Single replacements in a minibinder against a molybdopterin synthase subunit

A tyrosine in the loop just before the target's C terminus was the landmark of this site, touched by residues from near both ends of the starting binder. The target was the sulfur carrier subunit of molybdopterin synthase from Leeuwenhoekiella, and the binder was a helical miniprotein of 63 residues. No affinities were measured; the structures and outcomes alike were computed predictions.

Target sequence: MLIRPKLWLKYKRLFNMEVTLKYFGQLVDVMGSHEEIRSIKAQNTQELLEHLQAQYAISHIPFQLAINQKLVDAEENVKLNEGDVVALLPPYAGG

Starting binder: QKLKKLSKQELEMIIELIAIIIQAIKDAKKKIGSSSFEAALKDPVAQKAIRKALKQIERILNQ

Predicted starting complex, target first:
């Protein structure tokens, strides 16, 4: 097998980065805060969404992501970097 | 209704949406290599982001 998977995969799995998560709208109540700094293993927006949706049962809320105030399309998979600020923006459901 | 008080949460979301608009313009200027606001507003990626943000702001203001 590949010698790099043994050690390299181990270090890749240990890579955590700190990101700031900002929550808006109904997400504030679900998440319990407006903002938190979180150490995450996710390397991109899709992995982050999967983790949050699994942990908080929020898959029914079709929110938009913004990284450092830059909107990310739902279909895009954008790389996350150390210190990124990720805003979770639910659509505002008018009556 | 539109002149009713905005909650702190609504205001904070509007502020973030405005920051997103500003960032879209900034990114467009960098992408085209021009400081022209008018040129930045013609960038399709910027237009999409601005339109989405303004639509959400409008919905918050019209609740």
């Amino acid at each position: 097998m590949l010698i790099r998977p043994k050690l390299w995969l181990k270090y890749k799995r240990l890579f955590n980065m700190e990101v700031t998560l900002k929550y808006f709208g109904q997400l504030v109540d679900v998440m319990g805060s407006h903002e938190e700094i979180r150490s995450i293993k996710a390397q991109n927006t899709q992995e982050l969404l999967e983790h949050l949706q699994a942990q908080y049962a929020i898959s029914h809320i079709p929110f938009q992501l913004a990284i450092n105030q830059k909107l990310v399309d739902a279909e895009e998979n954008v790389k996350l970097n150390e210190g990124d600020v990720v805003a979770l923006l639910p659509p505002y459901a008018g009556g | 209704q539109k002149l009713k008080k905005l909650s702190k949460q609504e205001l904070e979301m509007i502020i973030e949406l405005i920051a997103i608009i500003i960032q879209a313009i900034k990114d467009a200027k960098k992408k085209i290599g021009s400081s022209s606001f008018e040129a930045a507003l013609k960038d399709p990626v910027a237009q999409k982001a601005i339109r989405k943000a303004l639509k959400q702001i409008e919905r918050i203001l019209n609740q």

That tyrosine, Y92, met binder residues E10, M13, I60 and Q63. The binder's first helix lay across the target's strand residues K22, F24, A66, A87 and L89 and continued to a target loop bearing Q69, K70 and L71. Its third helix reached target L71 and D73. Each mutant carried one replacement in the best design so far and was compared with that design.

The first mutant carried Q23→R in the first helix, where the glutamine had rested against target Q69. It ranked higher and was carried forward. The arginine kept that contact, lay against target K70 and formed a hydrogen bond to the backbone of target N68. Elsewhere, binder Q56 gained hydrogen bonds to the target backbone at P90 and Y92. These additions probably outweighed the cost of placing a positive charge near K70.

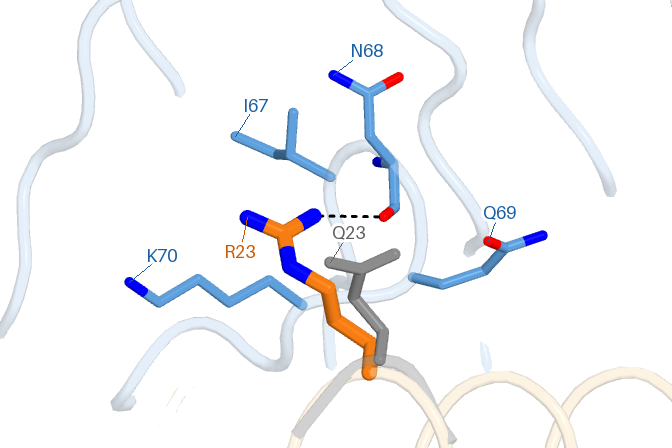
Q23→R beside target N68, Q69 and K70, with the old side chain in gray, the new one in orange and target residues in blue. In every panel, a dashed line is a polar contact in that particular model; the text goes by what most predictions agree on, which may be fewer bonds.

One helical turn back, A19→E replaced an alanine that also touched target Q69. This was computed to be unfavorable, so alanine stayed. The glutamate still touched Q69, and the contacts alone did not explain the result. A larger, charged group may have given up some of its surrounding water without finding a partner.

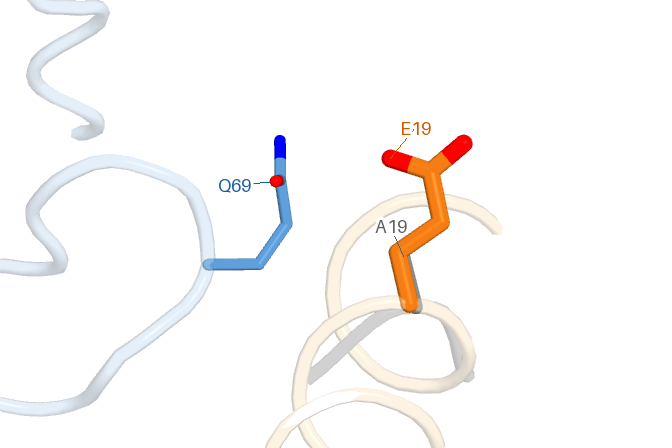
A19→E next to target Q69.

E16→Y changed a first-helix glutamate that formed a salt bridge with target K22 and lay against target F24 and A87. The mutant was inferior by the score and was set aside. Tyrosine touched all of those residues, and target Q69 too, but could not form the salt bridge. The charge pair was apparently worth more than an aromatic ring in its place.

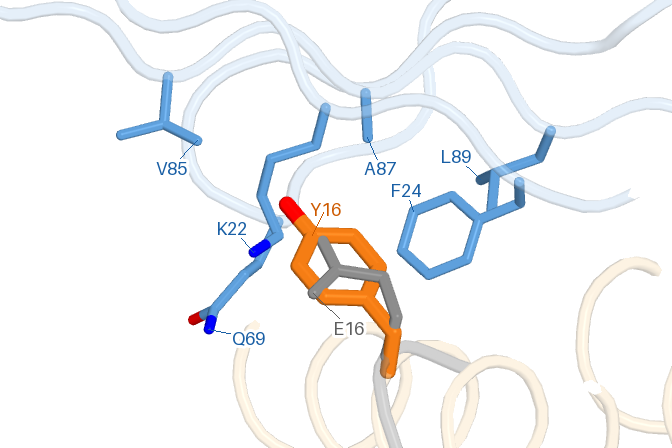
E16→Y among target K22, F24, Q69, A87 and L89.

At the neighboring position, L17→W replaced a leucine that had no lasting contact with the target. This replacement was expected to help, and it joined R23 in the best design so far. Tryptophan reached target Q64, L71 and L89, and binder E16 also came against L89, although binder Q56 lost its bond to the target's P90 backbone. The broad indole ring probably covered a largely hydrophobic patch beyond the reach of leucine.

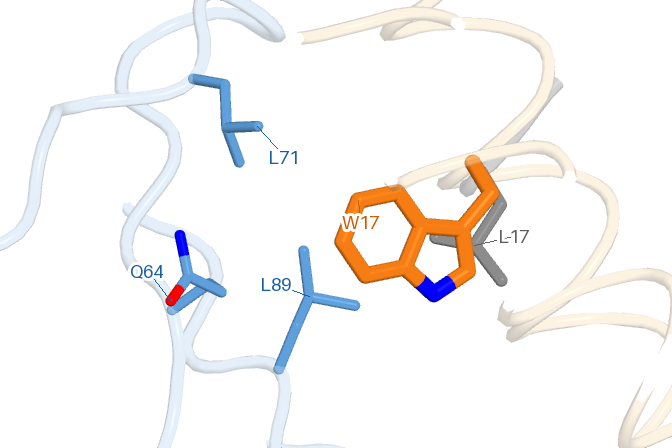
L17→W with target Q64, L71 and L89.

Earlier in the first helix, Q9→D altered a glutamine that only grazed target V28. The ranking was essentially unchanged, and glutamine was retained. Aspartate brushed target H34 instead, so the mutant seemed to have traded one marginal contact for another.

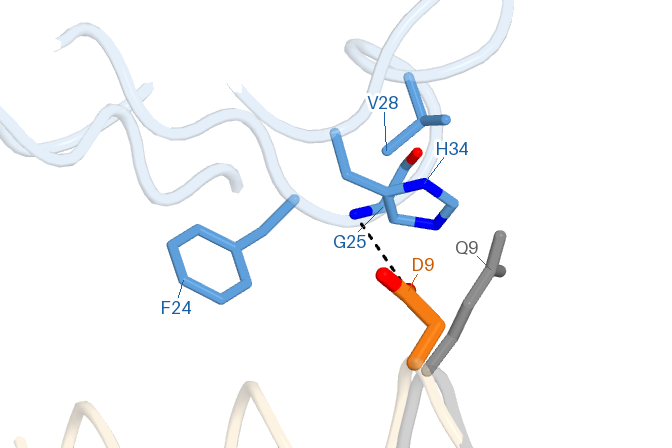
Q9→D near target F24, G25, V28 and H34.

L11→R placed a charge at a first-helix position where leucine had not engaged the target. It was computed to be neutral and was not kept. Arginine found no regular partner on the target either, which suggested that this position lay outside the binding face.

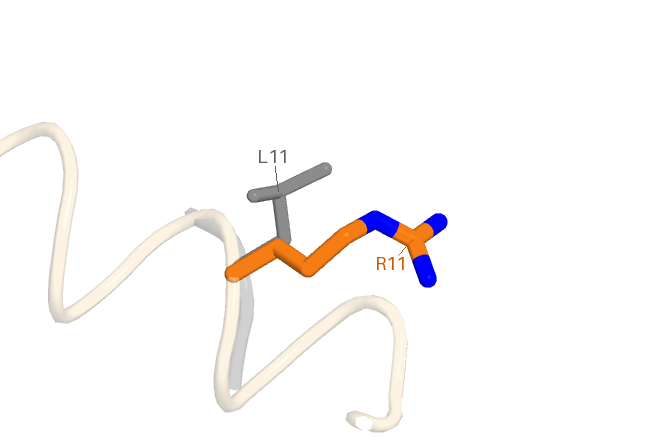
L11→R, with no target residue near enough to be drawn.

In the third helix, R59→A removed an arginine that lay against target Y92 and formed a hydrogen bond to its backbone. The mutant ranked about level with the best design so far, which kept its arginine. Alanine still touched Y92 but lost the bond. That bond may have added little, since water can satisfy an exposed backbone group nearly as well.

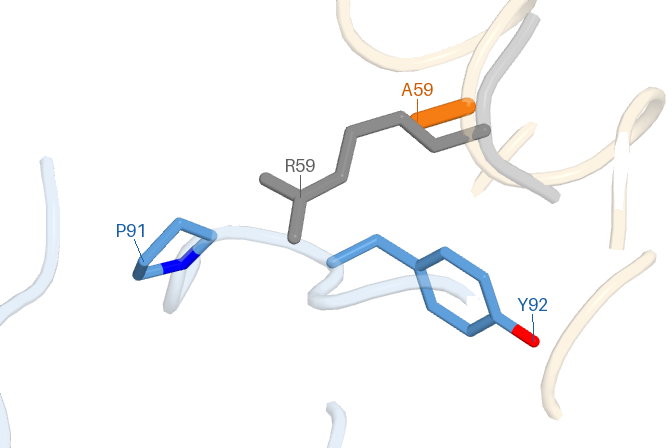
R59→A beside target P91 and Y92.

K2→S changed a lysine in the binder's N-terminal loop that made no sustained contact with the target. The two designs were comparable by the score, and lysine remained. Serine was equally uninvolved, so there was probably nothing at the interface to gain or lose.

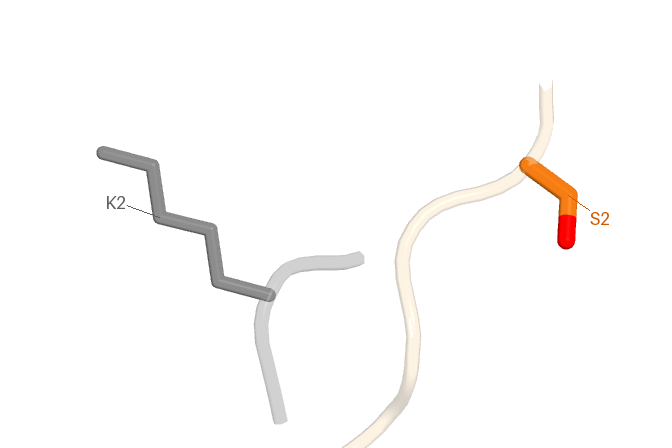
K2→S, with the old binder laid onto the new pose and no target residue close enough to show.

S35→D added a negative charge in an internal loop of the binder, where serine had no steady partner on the target. It was expected neither to help nor to hurt, and was not adopted. The aspartate also stayed clear of the target, presumably too far away for its charge to matter.

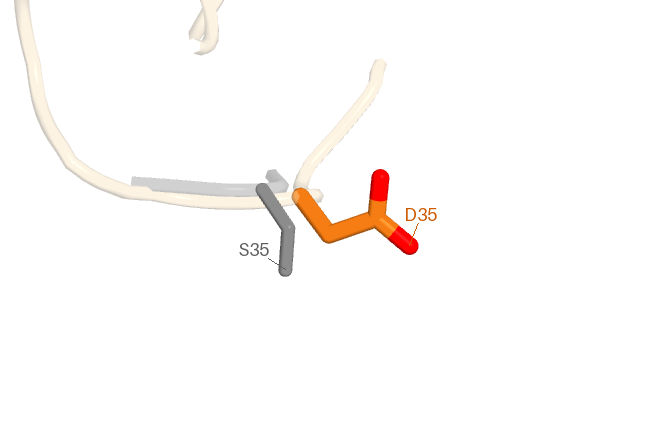
S35→D, with no target residue within drawing distance.

Back in the third helix, K52→M replaced a lysine that leaned on target L71. The mutant ranked about the same, leaving lysine in place. Methionine preserved the contact, while binder A49 came against target L71 and binder Q56 against target P91, without evident benefit. The hydrocarbon stem of lysine may already have offered L71 much of what methionine could.

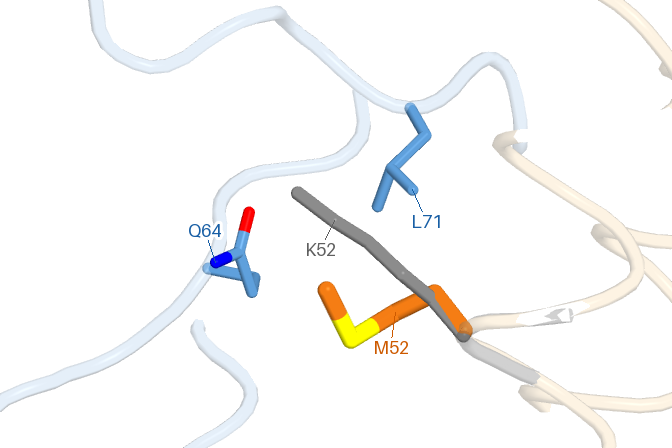
K52→M near target Q64 and L71.

R23→E reversed the charge of the arginine that bonded to the target's N68 backbone and lay along target Q69 and the positively charged K70. It ranked lower, and arginine was kept. Glutamate touched Q69 and K70, and binder D27 also settled against K70, but the backbone bond was gone. Although a nearby lysine might seem to invite an acid, the glutamate made no salt bridge with it. A carboxylate cannot donate a hydrogen bond to a backbone carbonyl, which was the likely shortcoming.

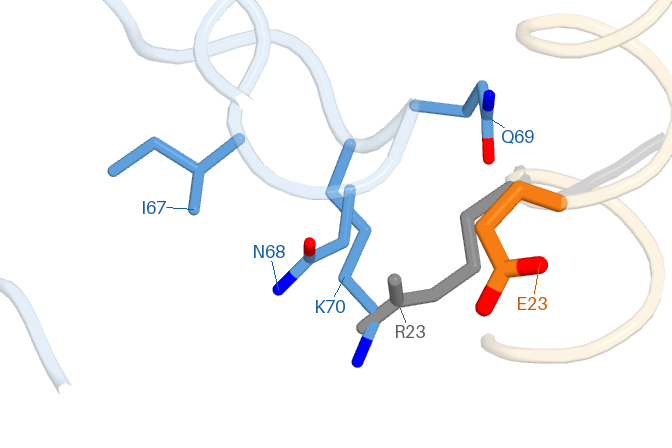
R23→E beside target I67, N68, Q69 and K70.

A19→G removed the methyl group with which alanine met target Q69. The effect was computed to be negligible, and alanine was retained. Glycine made only glancing contact with Q69. Taken with the glutamate mutant, this suggested that the methyl contributed little, while added bulk or negative charge here carried a cost.

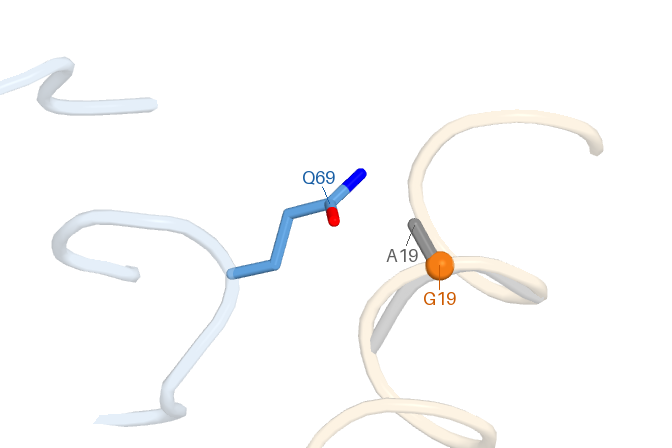
A19→G next to target Q69.

E12→D shortened a first-helix glutamate that skimmed target F24 and H34. The mutant was equivalent by the score and went no further. Aspartate kept only a faint contact with F24. At the rim of the site, the length of this acidic side chain appeared to matter little.

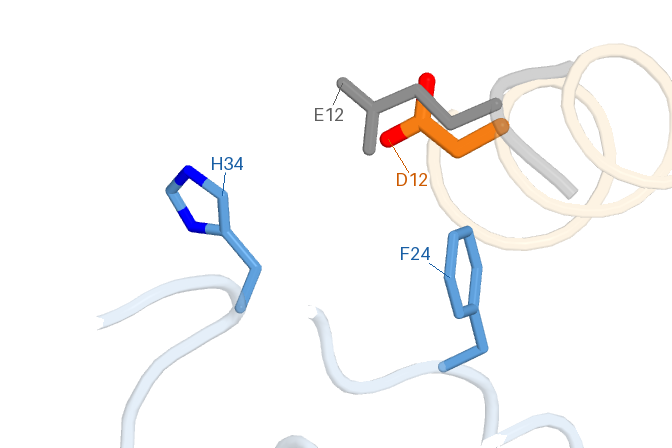
E12→D near target F24 and H34.

Near the end of the third helix, I60→V trimmed an isoleucine that sat against target Y92. The ranking hardly moved, so isoleucine stayed. Valine still reached the tyrosine, and the smaller branched hydrophobic side chain seemed sufficient for that role.

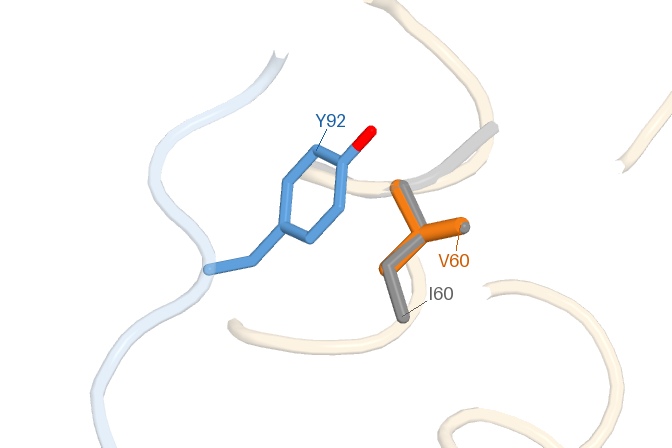
I60→V against target Y92.

R23→S put a short polar side chain in place of the arginine that spanned target Q69 and K70 and bonded to the N68 backbone. This was expected to hurt, and it was not carried forward. Serine touched Q69 and formed a hydrogen bond to its backbone, and binder D27 came against K70, but serine itself reached neither N68 nor K70. Glutamine, glutamate and serine had each ranked below arginine, plausibly because none combined its length with its ability to donate hydrogen bonds.

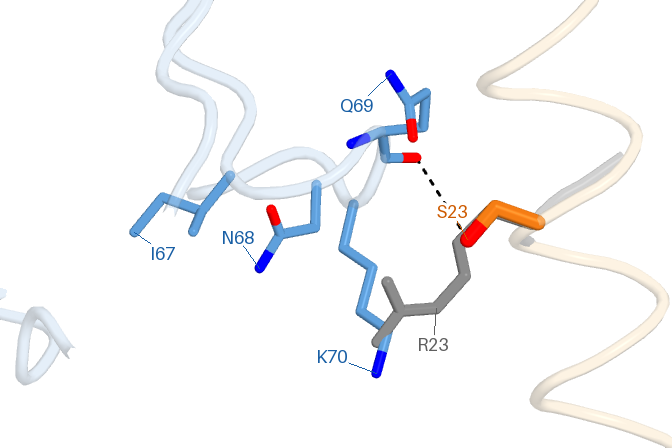
R23→S beside target I67, N68, Q69 and K70.

W17→F exchanged one aromatic residue for another where tryptophan had covered target Q64, L71 and L89. The mutant ranked far lower, and tryptophan stayed. Phenylalanine touched only L89. Binder K52 gained a salt bridge with target D73, but binder Q56 lost its bond to the backbone of target Y92, and binder R59 no longer lay against that tyrosine. Like leucine, phenylalanine was probably too small to span the patch, and the distant changes hinted that the binder had also shifted on the target.

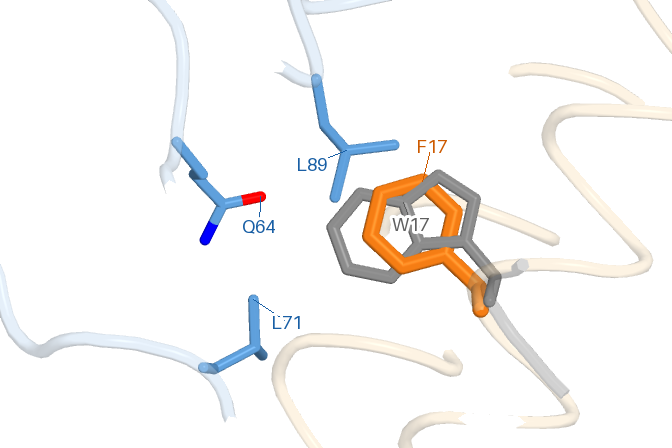
W17→F with target Q64, L71 and L89.

The best design overall was L17→W/Q23→R. It ranked far higher than the starting binder, and its interface was predicted with confidence.

Final binder: QKLKKLSKQELEMIIEWIAIIIRAIKDAKKKIGSSSFEAALKDPVAQKAIRKALKQIERILNQ

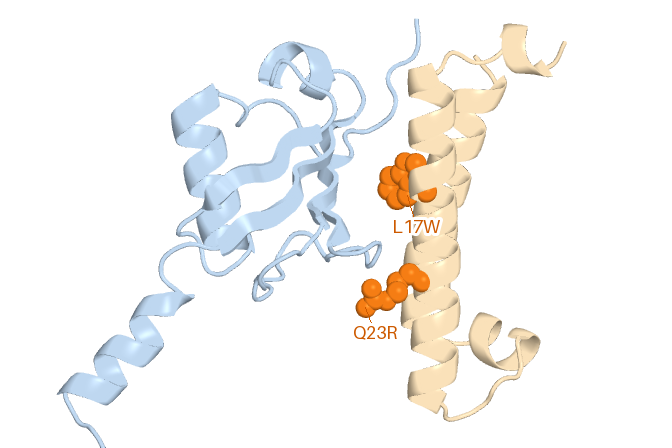
The final complex, with the target in pale blue, the binder in pale orange and the side chains of L17→W/Q23→R as orange spheres.

Against this target, the predictions favored tryptophan at binder position 17 to span target Q64, L71 and L89, and arginine at position 23 to reach the target's N68 backbone. They also favored keeping glutamate at position 16, paired with target K22, and a small residue at position 19, facing target Q69. Binder M13 and I20 supplied hydrophobic contacts, E10 and Q63 formed hydrogen bonds with target Y92, and D27 and K48 paired with target K70 and D73, respectively, though none of these was tested by replacement. Binder positions 52, 59 and 60 touched the target but tolerated the nonpolar replacements tried, and changes at the rim or away from the site made little difference. For predicted binding, the choices to avoid were a smaller hydrophobic residue at 17, even an aromatic one, a shorter or acidic residue at 23, glutamate at 19, and trading the salt bridge at 16 for a ring.